Q: The target here is the transcriptional regulator MntR from Chlorobiaceae, a family of proteins best known for controlling genes in response to manganese. The chain shown may be only one domain of it.
Target sequence: MPSESSEMYIQTIFRLTRKQSNASISEVAAALGFSLSTVSEKVKHLTHDGYLVHEWREHVSLSEKGQITACRILRKRRLIETFLYKFAGYGLHEVHDEACRLEHVISERLADAIEGMLGFPKTDPHGHDIPSKKGILPERKLTTLYETADEKSVTVAALQTTDPELLKYINDMGLTPGIRCQVIDKAPFKGPVRIKVNDRILPLSVTMASLIEVVPSPSTNDKPVRNKQNNVKAPVAPIKS
The binder is a 74-residue minibinder.
Starting binder sequence: MEEEESEYEKEFQMLFESIFEYSLEHGEDPSKFYKKLRKKFGEENAKLFKRFLKEFLKRNGLSVEDVEEEEEEE

Co-folded model of the target and the binder:
Amino acid sequence: MPSESSEMYIQTIFRLTRKQSNASISEVAAALGFSLSTVSEKVKHLTHDGYLVHEWREHVSLSEKGQITACRILRKRRLIETFLYKFAGYGLHEVHDEACRLEHVISERLADAIEGMLGFPKTDPHGHDIPSKKGILPERKLTTLYETADEKSVTVAALQTTDPELLKYINDMGLTPGIRCQVIDKAPFKGPVRIKVNDRILPLSVTMASLIEVVPSPSTNDKPVRNKQNNVKAPVAPIKS
Amino acid sequence: MEEEESEYEKEFQMLFESIFEYSLEHGEDPSKFYKKLRKKFGEENAKLFKRFLKEFLKRNGLSVEDVEEEEEEE
């Protein structure tokens, strides 16, 4: 097992390469808050140990061994987060930091015991997929609330932030995974997105609406847009409520 | 091996003592956590959980009566 420091690098590079094929040394340094020389030296050692692949122009990616290692660490984190949330009374905004501390000291044996106690969960409290024991993490591309059409009903699937203040705010608004909501409208000039949840209408910033991922609701009762043109045979300009 | 079991016990202790501390910080009785989860553990892990809970309660000047009453029911 790599050291905690090495695990932090591997996890950081994993995160940076989820949406791009590789990461630059400067991106890794910025994400970790270390100097370029410190990061460059560590990346050299991890490459030598078989966790990283050196790419063109001071870029790196994870090797197969690195990918498996990153997924195993992430599995531990997400199982611990799920356990703390479901059984220990931790808030949605509180589980990440504790799980990050514990993931480096928990063996696969204890992680397996936790997984069994939880009933083999597929997702963590934030809605993120829990990697398999084999180091496989599904790649899901989900629509955000911001990308959701006006008046469409959706179910919150995942929250794409680790910021505890944002998570607490989202939780206090009632927008946790599994919750059903409806996009009402979106104000122009990147103004707020209005949503309906639990019979309340709440404004969200574009930033926040873009961090909340959703899936279609299994049984939607979308209310029709109050637009006389939509209720007549001939097409006309829409009329907002 | 005994060394491997000792490391497992340390890991178990770290996880569950963090949870016990959190319970105290939020005004909740850590022994409620034991009652909620004891049946979900295997026999070995349930013994470890009970032992570390008792040690934690004693270190914090709290009663172990509820945990010992569960022993009599088992």
């Amino acid at each position: 097992m790599p050291s905690e420091s090495s695990e932090m690098y591997i996890q950081t590079i994993f995160r940076l390469t989820r949406k791009q094929s590789n990461a630059s040394i400067s991106e890794v340094a910025a994400a970790l808050g270390f100097s370029l020389s410190t990061v460059s030296e560590k990346v050299k050692h991890l490459t030598h140990d078989g966790y990283l692949v050196h790419e063109w122009r001071e870029h790196v990616s994870l090797s197969e061994k690195g990918q498996i290692t990153a997924c195993r660490i992430l599995r531990k984190r997400r199982l611990i987060e799920t356990f703390l949330y479901k059984f220990a009374g931790y808030g949605l905004h509180e589980v990440h930091d504790e799980a990050c501390r514990l993931e480096h000291v928990i063996s696969e044996r204890l992680a397996d015991a936790i997984e069994g106690m939880l009933g083999f969960p597929k997702t963590d409290p934030h809605g993120h997929d829990i990697p398999s024991k084999k180091g496989i993490l599904p790649e899901r591309k989900l629509t955000t609330l911001y990308e959701t059409a006006d008046e469409k009903s959706v179910t919150v699937a995942a929250l794409q932030t680790t910021d505890p203040e944002l998570l607490k705010y989202i939780n206090d608004m009632g927008l946790t995974p599994g919750i059903r909501c409806q996009v009402i409208d979106k104000a122009p000039f990147k103004g707020p997105v209005r949503i309906k949840v639990n019979d309340r209408i709440l404004p969200l910033s574009v930033t926040m609406a873009s961090l909340i991922e959703v899936v279609p609701s299994p049984s939607t009762n979308d209310k029709p847009v109050r637009n006389k043109q939509n209720n007549v045979k001939a097409p006309v300009a829409p009329i907002k409520s | 091996m005994e060394e491997e079991e000792s490391e497992y016990e340390k890991e178990f202790q770290m996880l569950f003592e963090s949870i016990f501390e959190y319970s105290l910080e939020h005004g909740e009785d850590p022994s409620k956590f034991y009652k909620k989860l004891r049946k979900k553990f295997g026999e070995e892990n349930a013994k470890l959980f009970k032992r570390f809970l008792k040690e934690f309660l004693k270190r914090n000047g709290l009663s172990v009566e509820d945990v010992e009453e569960e022993e009599e029911e088992e």
How does this starting design sit on the target?

A: Every structure and every binding outcome discussed here is computed; none has been measured in a laboratory. In the model, the binder's helix 1 provides most of the interface. At one end, the binder's Glu5 forms a salt bridge with the target's Arg109, Tyr8 lies against Arg109 and Leu110, and Glu11 hydrogen-bonds to Ser107. In the middle, Met14, Leu15, Phe16 and Ile19 meet the target's Val105, Ile114, Phe83, Leu84 and Ala88. Further along, Ser18 and Tyr22 reach the target's Tyr90, Glu94 and Glu98. The binder's helix 2 adds Phe33, Leu37, Lys40 and Phe41 against the target's Phe87, Ala88, Phe83 and Met117, and Glu44 in helix 3 forms a second salt bridge with Arg109.

Q: Start with L15K, in the middle of helix 1. How does this mutant fare?

A: It ranks worse than the starting design, which stays the best design so far. The binder's Leu15 rests against the target's Ile114, one greasy side chain on another. The model gives no trustworthy placement for Lys15, so its new contacts can't be read. A likely reason for the predicted loss is that a charged side chain suits Ile114 poorly.

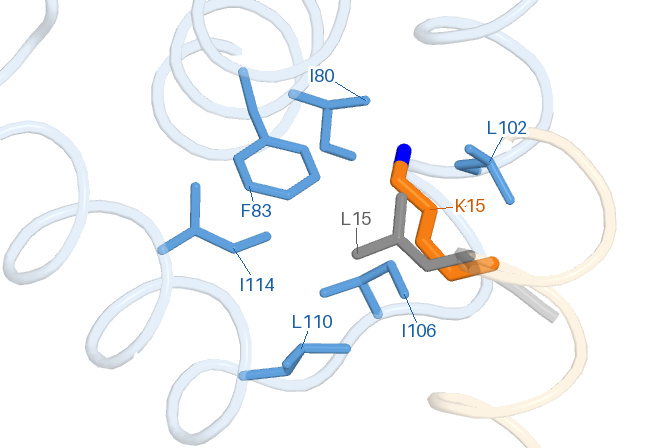
L15K, with the old side chain in gray, the new one in orange, and the target's Ile114, Ile106 and Leu110 among the residues in blue. Dashes in these pictures mark polar contacts in a single prediction; the text counts only contacts that most of the models share.

Q: The next mutant is E11K, one turn earlier in helix 1. What does reversing that charge do?

A: Predicted affinity falls, and the starting design is kept. The binder's Glu11 touches the target's Ile106 and Ser107, and its side chain hydrogen-bonds to both the backbone and the side chain of Ser107. Lys11 has no reliable modelled position. The loss probably reflects those hydrogen bonds, which a lysine may not replace.

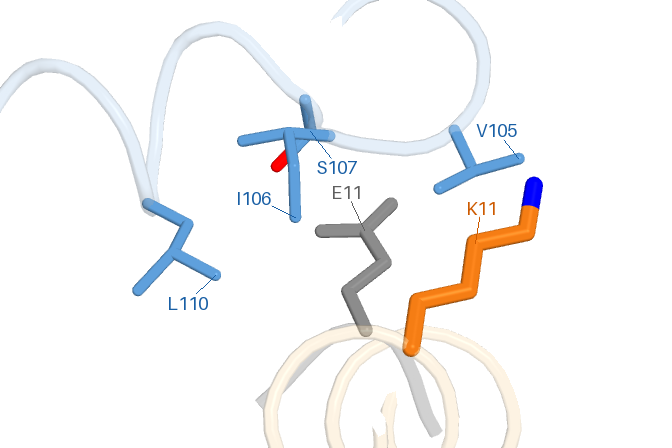
E11K beside the target's Val105, Ile106, Ser107 and Leu110.

Q: Now Y22H, towards the far end of helix 1. Is the smaller ring predicted to do better or worse?

A: Far better: this is a large predicted gain, and Y22H becomes the best design so far. Tyr22 touches the target's Gly89, Tyr90 and Glu94, with hydrogen bonds to Glu94 and the backbone of Gly89. His22 gives up Gly89 but keeps Tyr90 and the hydrogen bond to Glu94. Histidine can carry a positive charge, which may suit the acidic Glu94.

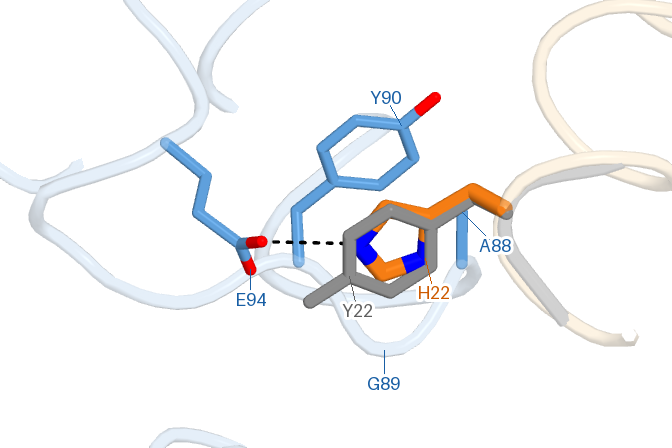
Y22H beside the target's Ala88, Gly89, Tyr90 and Glu94.

Q: On top of that comes a four-edit mutant, M14I/H22I/H26Y/F33I. Where does it rank?

A: It ranks far worse, so Y22H remains the best design so far. Before the edits, the binder's Met14 meets the target's Val105, His22 holds Glu94 and Tyr90, His26 makes only slight contact with Glu94, and Phe33 in helix 2 covers Phe87 and Ala88. The mutant's placement is too uncertain to read. Isoleucine at 22 can't hydrogen-bond to Glu94 through its side chain, which may contribute, but the four edits can't be separated.

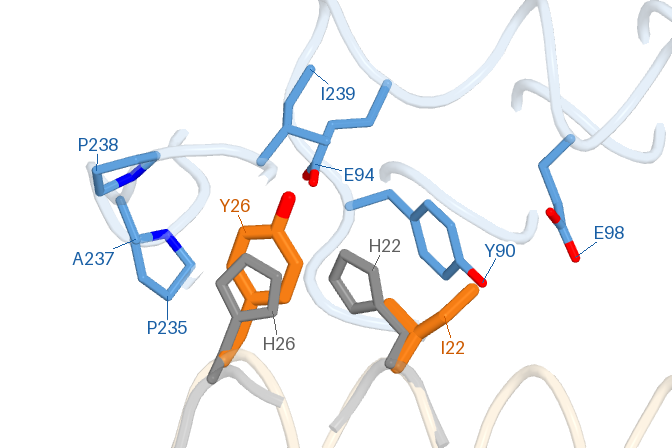
H22I and H26Y, with the target's Tyr90, Glu94 and Glu98 among the residues drawn.

Q: Another combination is S18A/E21N/E28K/L37I: two edits in helix 1, one in the loop after it and one in helix 2. What is predicted?

A: A gain, and all four edits are carried forward in the new best design so far. Ser18 loses its hydrogen bond to the target's Glu98, yet Ala18 keeps the one its backbone makes to Tyr90. Positions 21 and 28 have no lasting contact with the target before or after. Leu37 touches the target's Phe83, Phe87 and Met117, while Ile37 keeps only Met117. The contacts don't explain the gain, and no single edit can claim it.

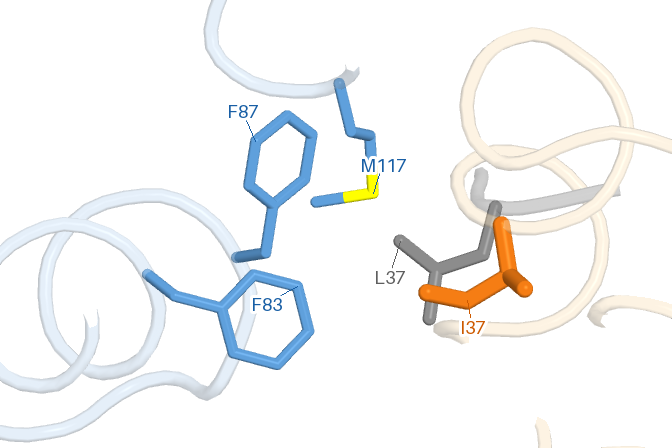
L37I beside the target's Phe83, Phe87 and Met117.

Q: Position 18 now holds alanine. What does A18Y do there?

A: This mutant is predicted to bind worse, and the best design so far is unchanged. Ala18's backbone hydrogen bond to the target's Tyr90 disappears. Tyr18 instead touches and hydrogen-bonds to the target's Glu98, while the binder's His22 and His26 lose their contacts with Glu94. The bulk of tyrosine may be what disturbs this stretch.

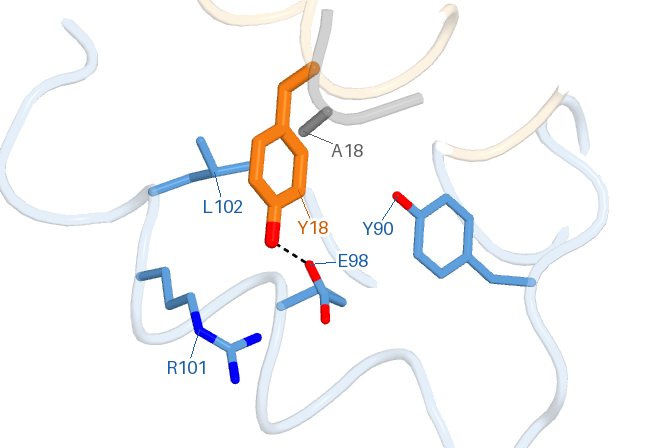
A18Y beside the target's Tyr90, Glu98, Arg101 and Leu102.

Q: In helix 2, K36E swaps a positive charge for a negative one. Does that shift the ranking?

A: Hardly: the mutant ranks about level with the best design so far, and the edit isn't kept. Lys36 only grazes the target's Phe87, whereas Glu36 lies more fully against it. That extra contact brings no clear predicted benefit.

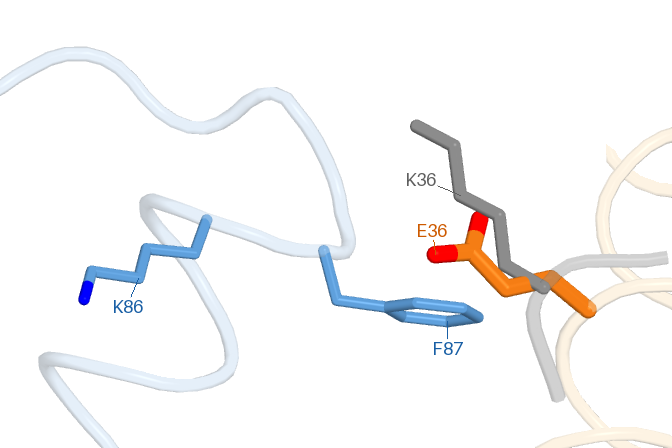
K36E beside the target's Lys86 and Phe87.

Q: And N45H, in helix 3?

A: Predicted affinity is about the same, so the best design so far stands. Asn45 has a marginal contact with the target's Ala113, and His45 has none that lasts. Elsewhere, the binder's Ala18 gains Glu98 and Phe41 gains Phe83, while Phe16 loses Phe83 and Ile19 loses Leu84. Position 45 seems to matter little here.

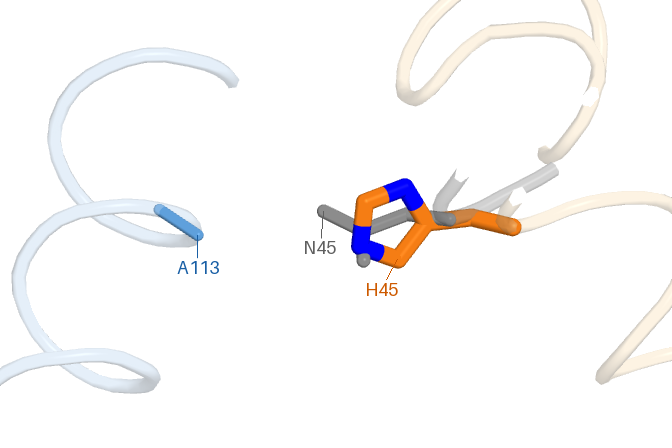
N45H beside the target's Ala113.

Q: The mutant E5D/E11Y/F12K/F41M changes three positions in helix 1 and one in helix 2. How does it compare?

A: It ranks far worse and is dropped. In the best design so far, Glu5 pairs with the target's Arg109, Glu11 hydrogen-bonds to Ser107, Phe12 lightly meets Leu110, and Phe41 touches Ala113, Ile114 and Met117. None of the new side chains has a dependable position. Losing Glu11's hydrogen bonds may be part of the problem, but the combination doesn't show how much each edit matters.

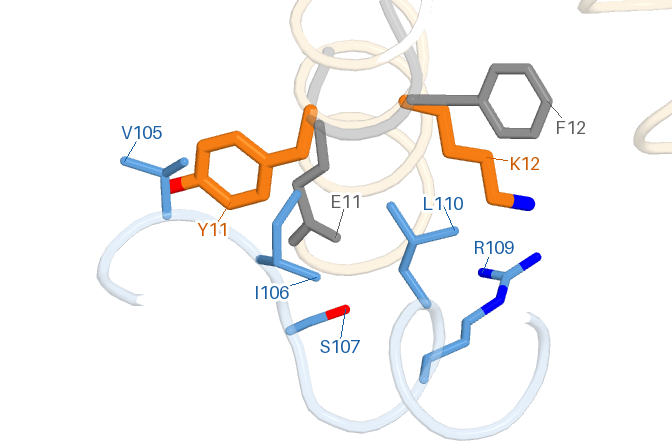
E11Y and F12K, with the target's Val105, Ile106, Ser107, Arg109 and Leu110.

Q: What about F41M as a lone edit?

A: It ranks better and becomes the best design so far. Phe41 touches the target's Ala113, Ile114 and Met117; Met41 keeps only Met117, while the binder's Leu15 regains contact with Ile114. Methionine is still hydrophobic, so it suits this surface, but the contacts alone don't explain why it should beat phenylalanine.

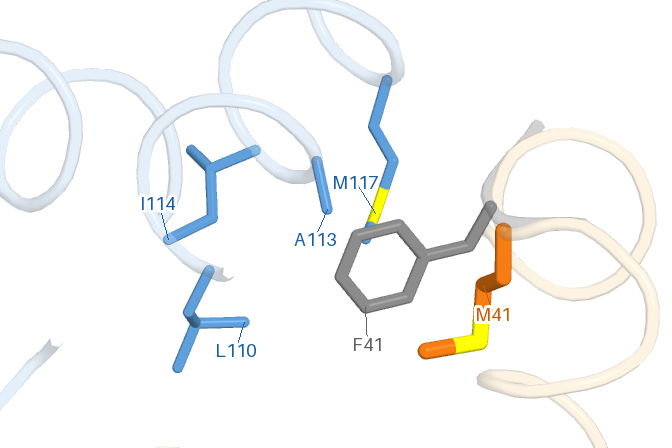
F41M beside the target's Leu110, Ala113, Ile114 and Met117.

Q: Next is E5Q/Y8L/I19V/F33W, with three edits in helix 1 and one in helix 2. What is the prediction?

A: A large predicted loss, leaving F41M in place as the best design so far. Gln5 loses the salt bridge to the target's Arg109. Leu8 still touches Arg109 and Leu110, Val19 keeps Ala88 but loses Phe83 and Leu84, and Trp33 trades Phe87 for Gly89 while holding Ala88. The lost charge pair and the smaller side chain at 19 are both plausible causes, but they aren't isolated.

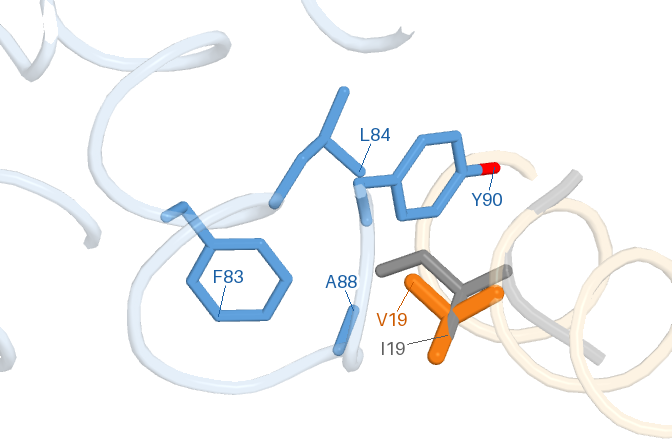
I19V beside the target's Phe83, Leu84, Ala88 and Tyr90.

Q: E11M puts a greasy side chain at position 11, with nothing else changed. How does it rank?

A: Far worse, so Glu11 stays. Met11 still touches the target's Ile106 and Ser107 and even adds Val105, but both hydrogen bonds to Ser107 are gone. This suggests that the polar contacts at position 11 count for more than added greasy contact.

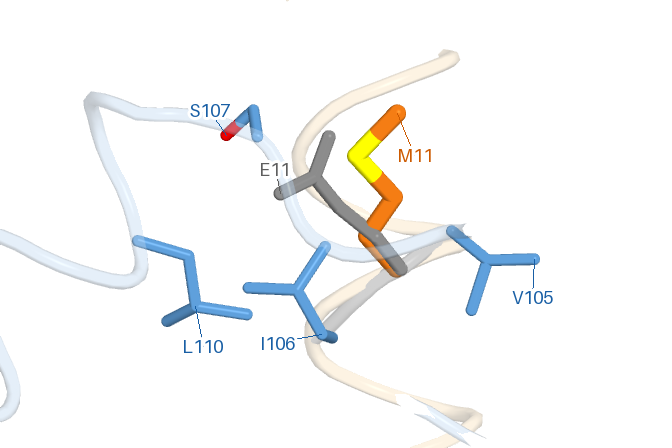
E11M beside the target's Val105, Ile106, Ser107 and Leu110.

Q: Consider Y8Q/F12M/F16M/A18Y, all in helix 1. Does this mutant bind better or worse in the predictions?

A: It is predicted to bind far worse, and the best design so far is retained. Tyr8 had covered the target's Arg109 and Leu110, Phe12 had brushed Leu110, Phe16 had met Phe83, and Ala18's backbone had bonded to Tyr90. The model can't place the edited side chains with confidence. Three aromatic side chains go at once, which may weaken the greasy contact, but the share of each edit is unknown.

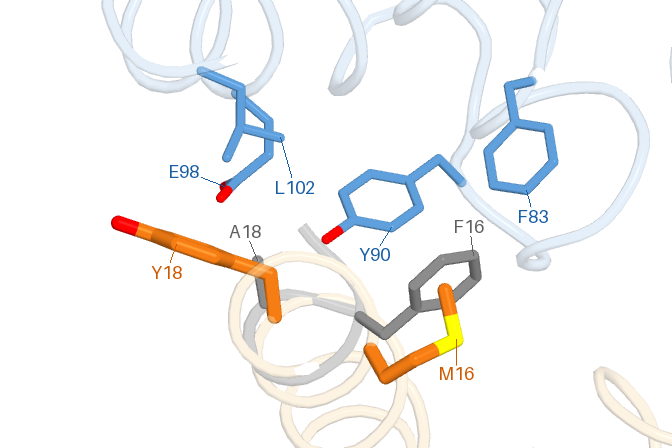
A18Y and F16M, with the target's Phe83, Tyr90, Glu98 and Leu102.

Q: The mutant E11M/F16K/I19V/I37L combines three helix 1 edits with one in helix 2. What comes of it?

A: Predicted affinity falls sharply, and nothing is carried forward. The edits replace Glu11, which bonds to the target's Ser107; Phe16, on Phe83; Ile19, on Phe83, Leu84 and Ala88; and Ile37, on Phe83 and Phe87. No new contacts can be read reliably. E11M is heavily penalized on its own, so it may account for much of the loss; the other three remain unresolved.

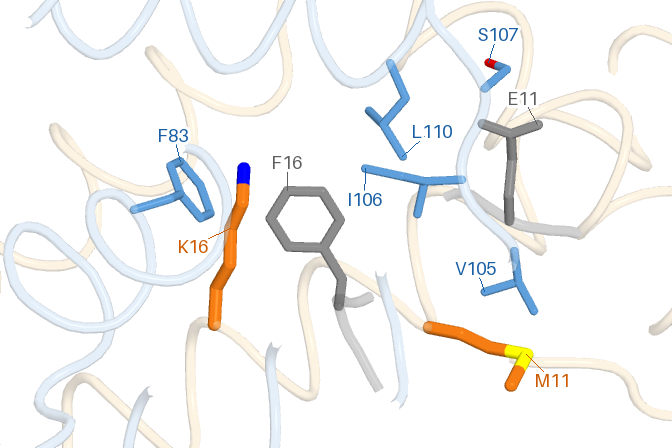
E11M and F16K, with the target's Phe83, Val105, Ile106, Ser107 and Leu110.

Q: And S23L, near the end of helix 1?

A: There is no clear change in rank, so the best design so far stays. Ser23 has no lasting contact with the target, and Leu23 makes only a faint one with Ala88. Leu15 gains the target's Leu110 and Lys36 gains a hydrogen bond to the backbone of Phe87, while His22 loses Glu94. The contacts don't show whether these shifts offset one another.

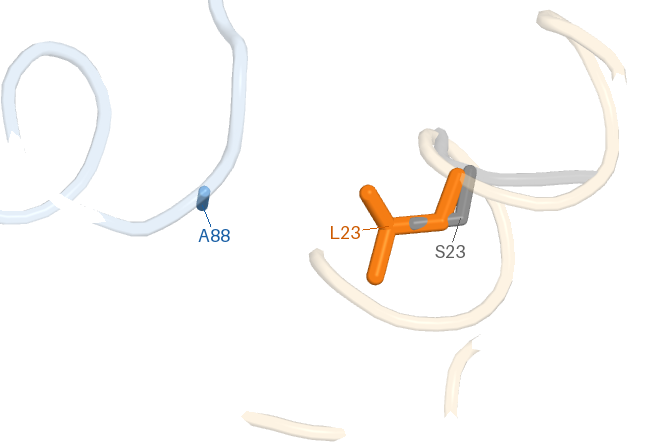
S23L beside the target's Ala88.

Q: F16E tests position 16 by itself. What is its outcome?

A: The mutant ranks worse, and Phe16 is kept. Phe16 lies against the target's Phe83, but Glu16 finds no lasting contact. The binder's Leu15 also loses Ile114 and Lys40 loses Met117, despite some new contacts elsewhere. A charged side chain is probably a poor match for the aromatic Phe83.

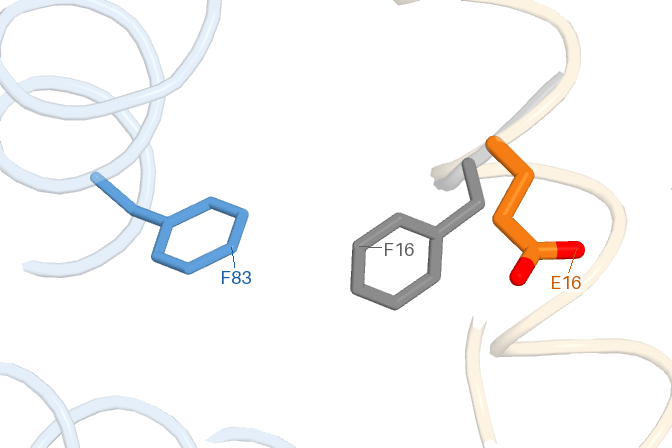
F16E beside the target's Phe83.

Q: In helix 2, how does F33L compare?

A: It ranks about the same, so Phe33 remains. Phe33 touches the target's Phe87 and Ala88, and Leu33 keeps only Phe87. Leucine is still hydrophobic, which may be why so little changes.

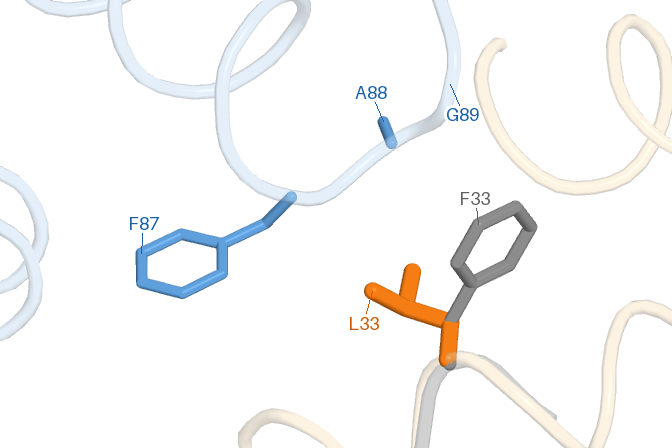
F33L beside the target's Phe87, Ala88 and Gly89.

Q: Which design comes out on top overall?

A: The F41M mutant, which also carries Y22H and S18A/E21N/E28K/L37I. It ranks far better than the starting design, and its modelled interface is confident.
Best binder sequence: MEEEESEYEKEFQMLFEAIFNHSLEHGKDPSKFYKKIRKKMGEENAKLFKRFLKEFLKRNGLSVEDVEEEEEEE

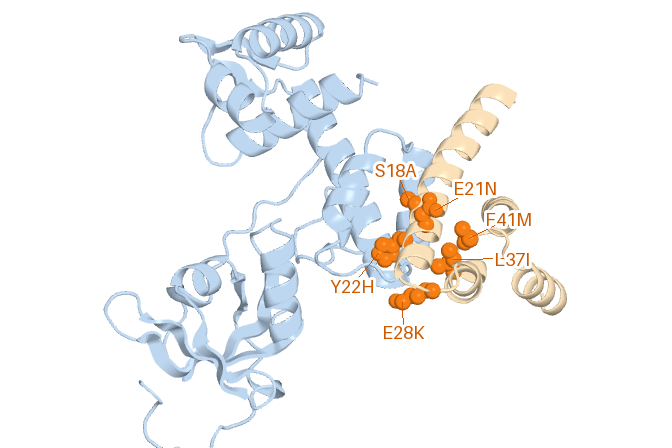
The whole complex, with the target in pale blue, the binder in pale orange, and the side chains that differ from the start as orange spheres.

Q: What does this target want from a binder?

A: The predictions favor a mostly hydrophobic helix 1 with a few well-placed polar groups. Position 11 is the clearest case: glutamate, hydrogen-bonded to the target's Ser107, outranks lysine and methionine when each is tried alone. Positions 15 and 16 favor greasy side chains against the target's Ile114 and Phe83, and a charge at either is best avoided.

Near the target's Glu94, histidine at 22 is strongly favored over tyrosine. At 18, a small residue whose backbone bonds to the target's Tyr90 is preferred to bulky tyrosine; alanine arrived in a successful group, so its own advantage over serine is unproven.

In helix 2, position 41 favors methionine over phenylalanine beside the target's Met117, and position 33 accepts phenylalanine or leucine against Phe87. Isoleucine at 37 also came within a group, so its value is uncertain.

Keeping Glu5 opposite the target's Arg109, Tyr8 beside it, and Ile19 against Phe83, Leu84 and Ala88 is sensible but less certain, because changes there were tried only in losing combinations. Positions 23, 36 and 45 appear tolerant of the single edits tried.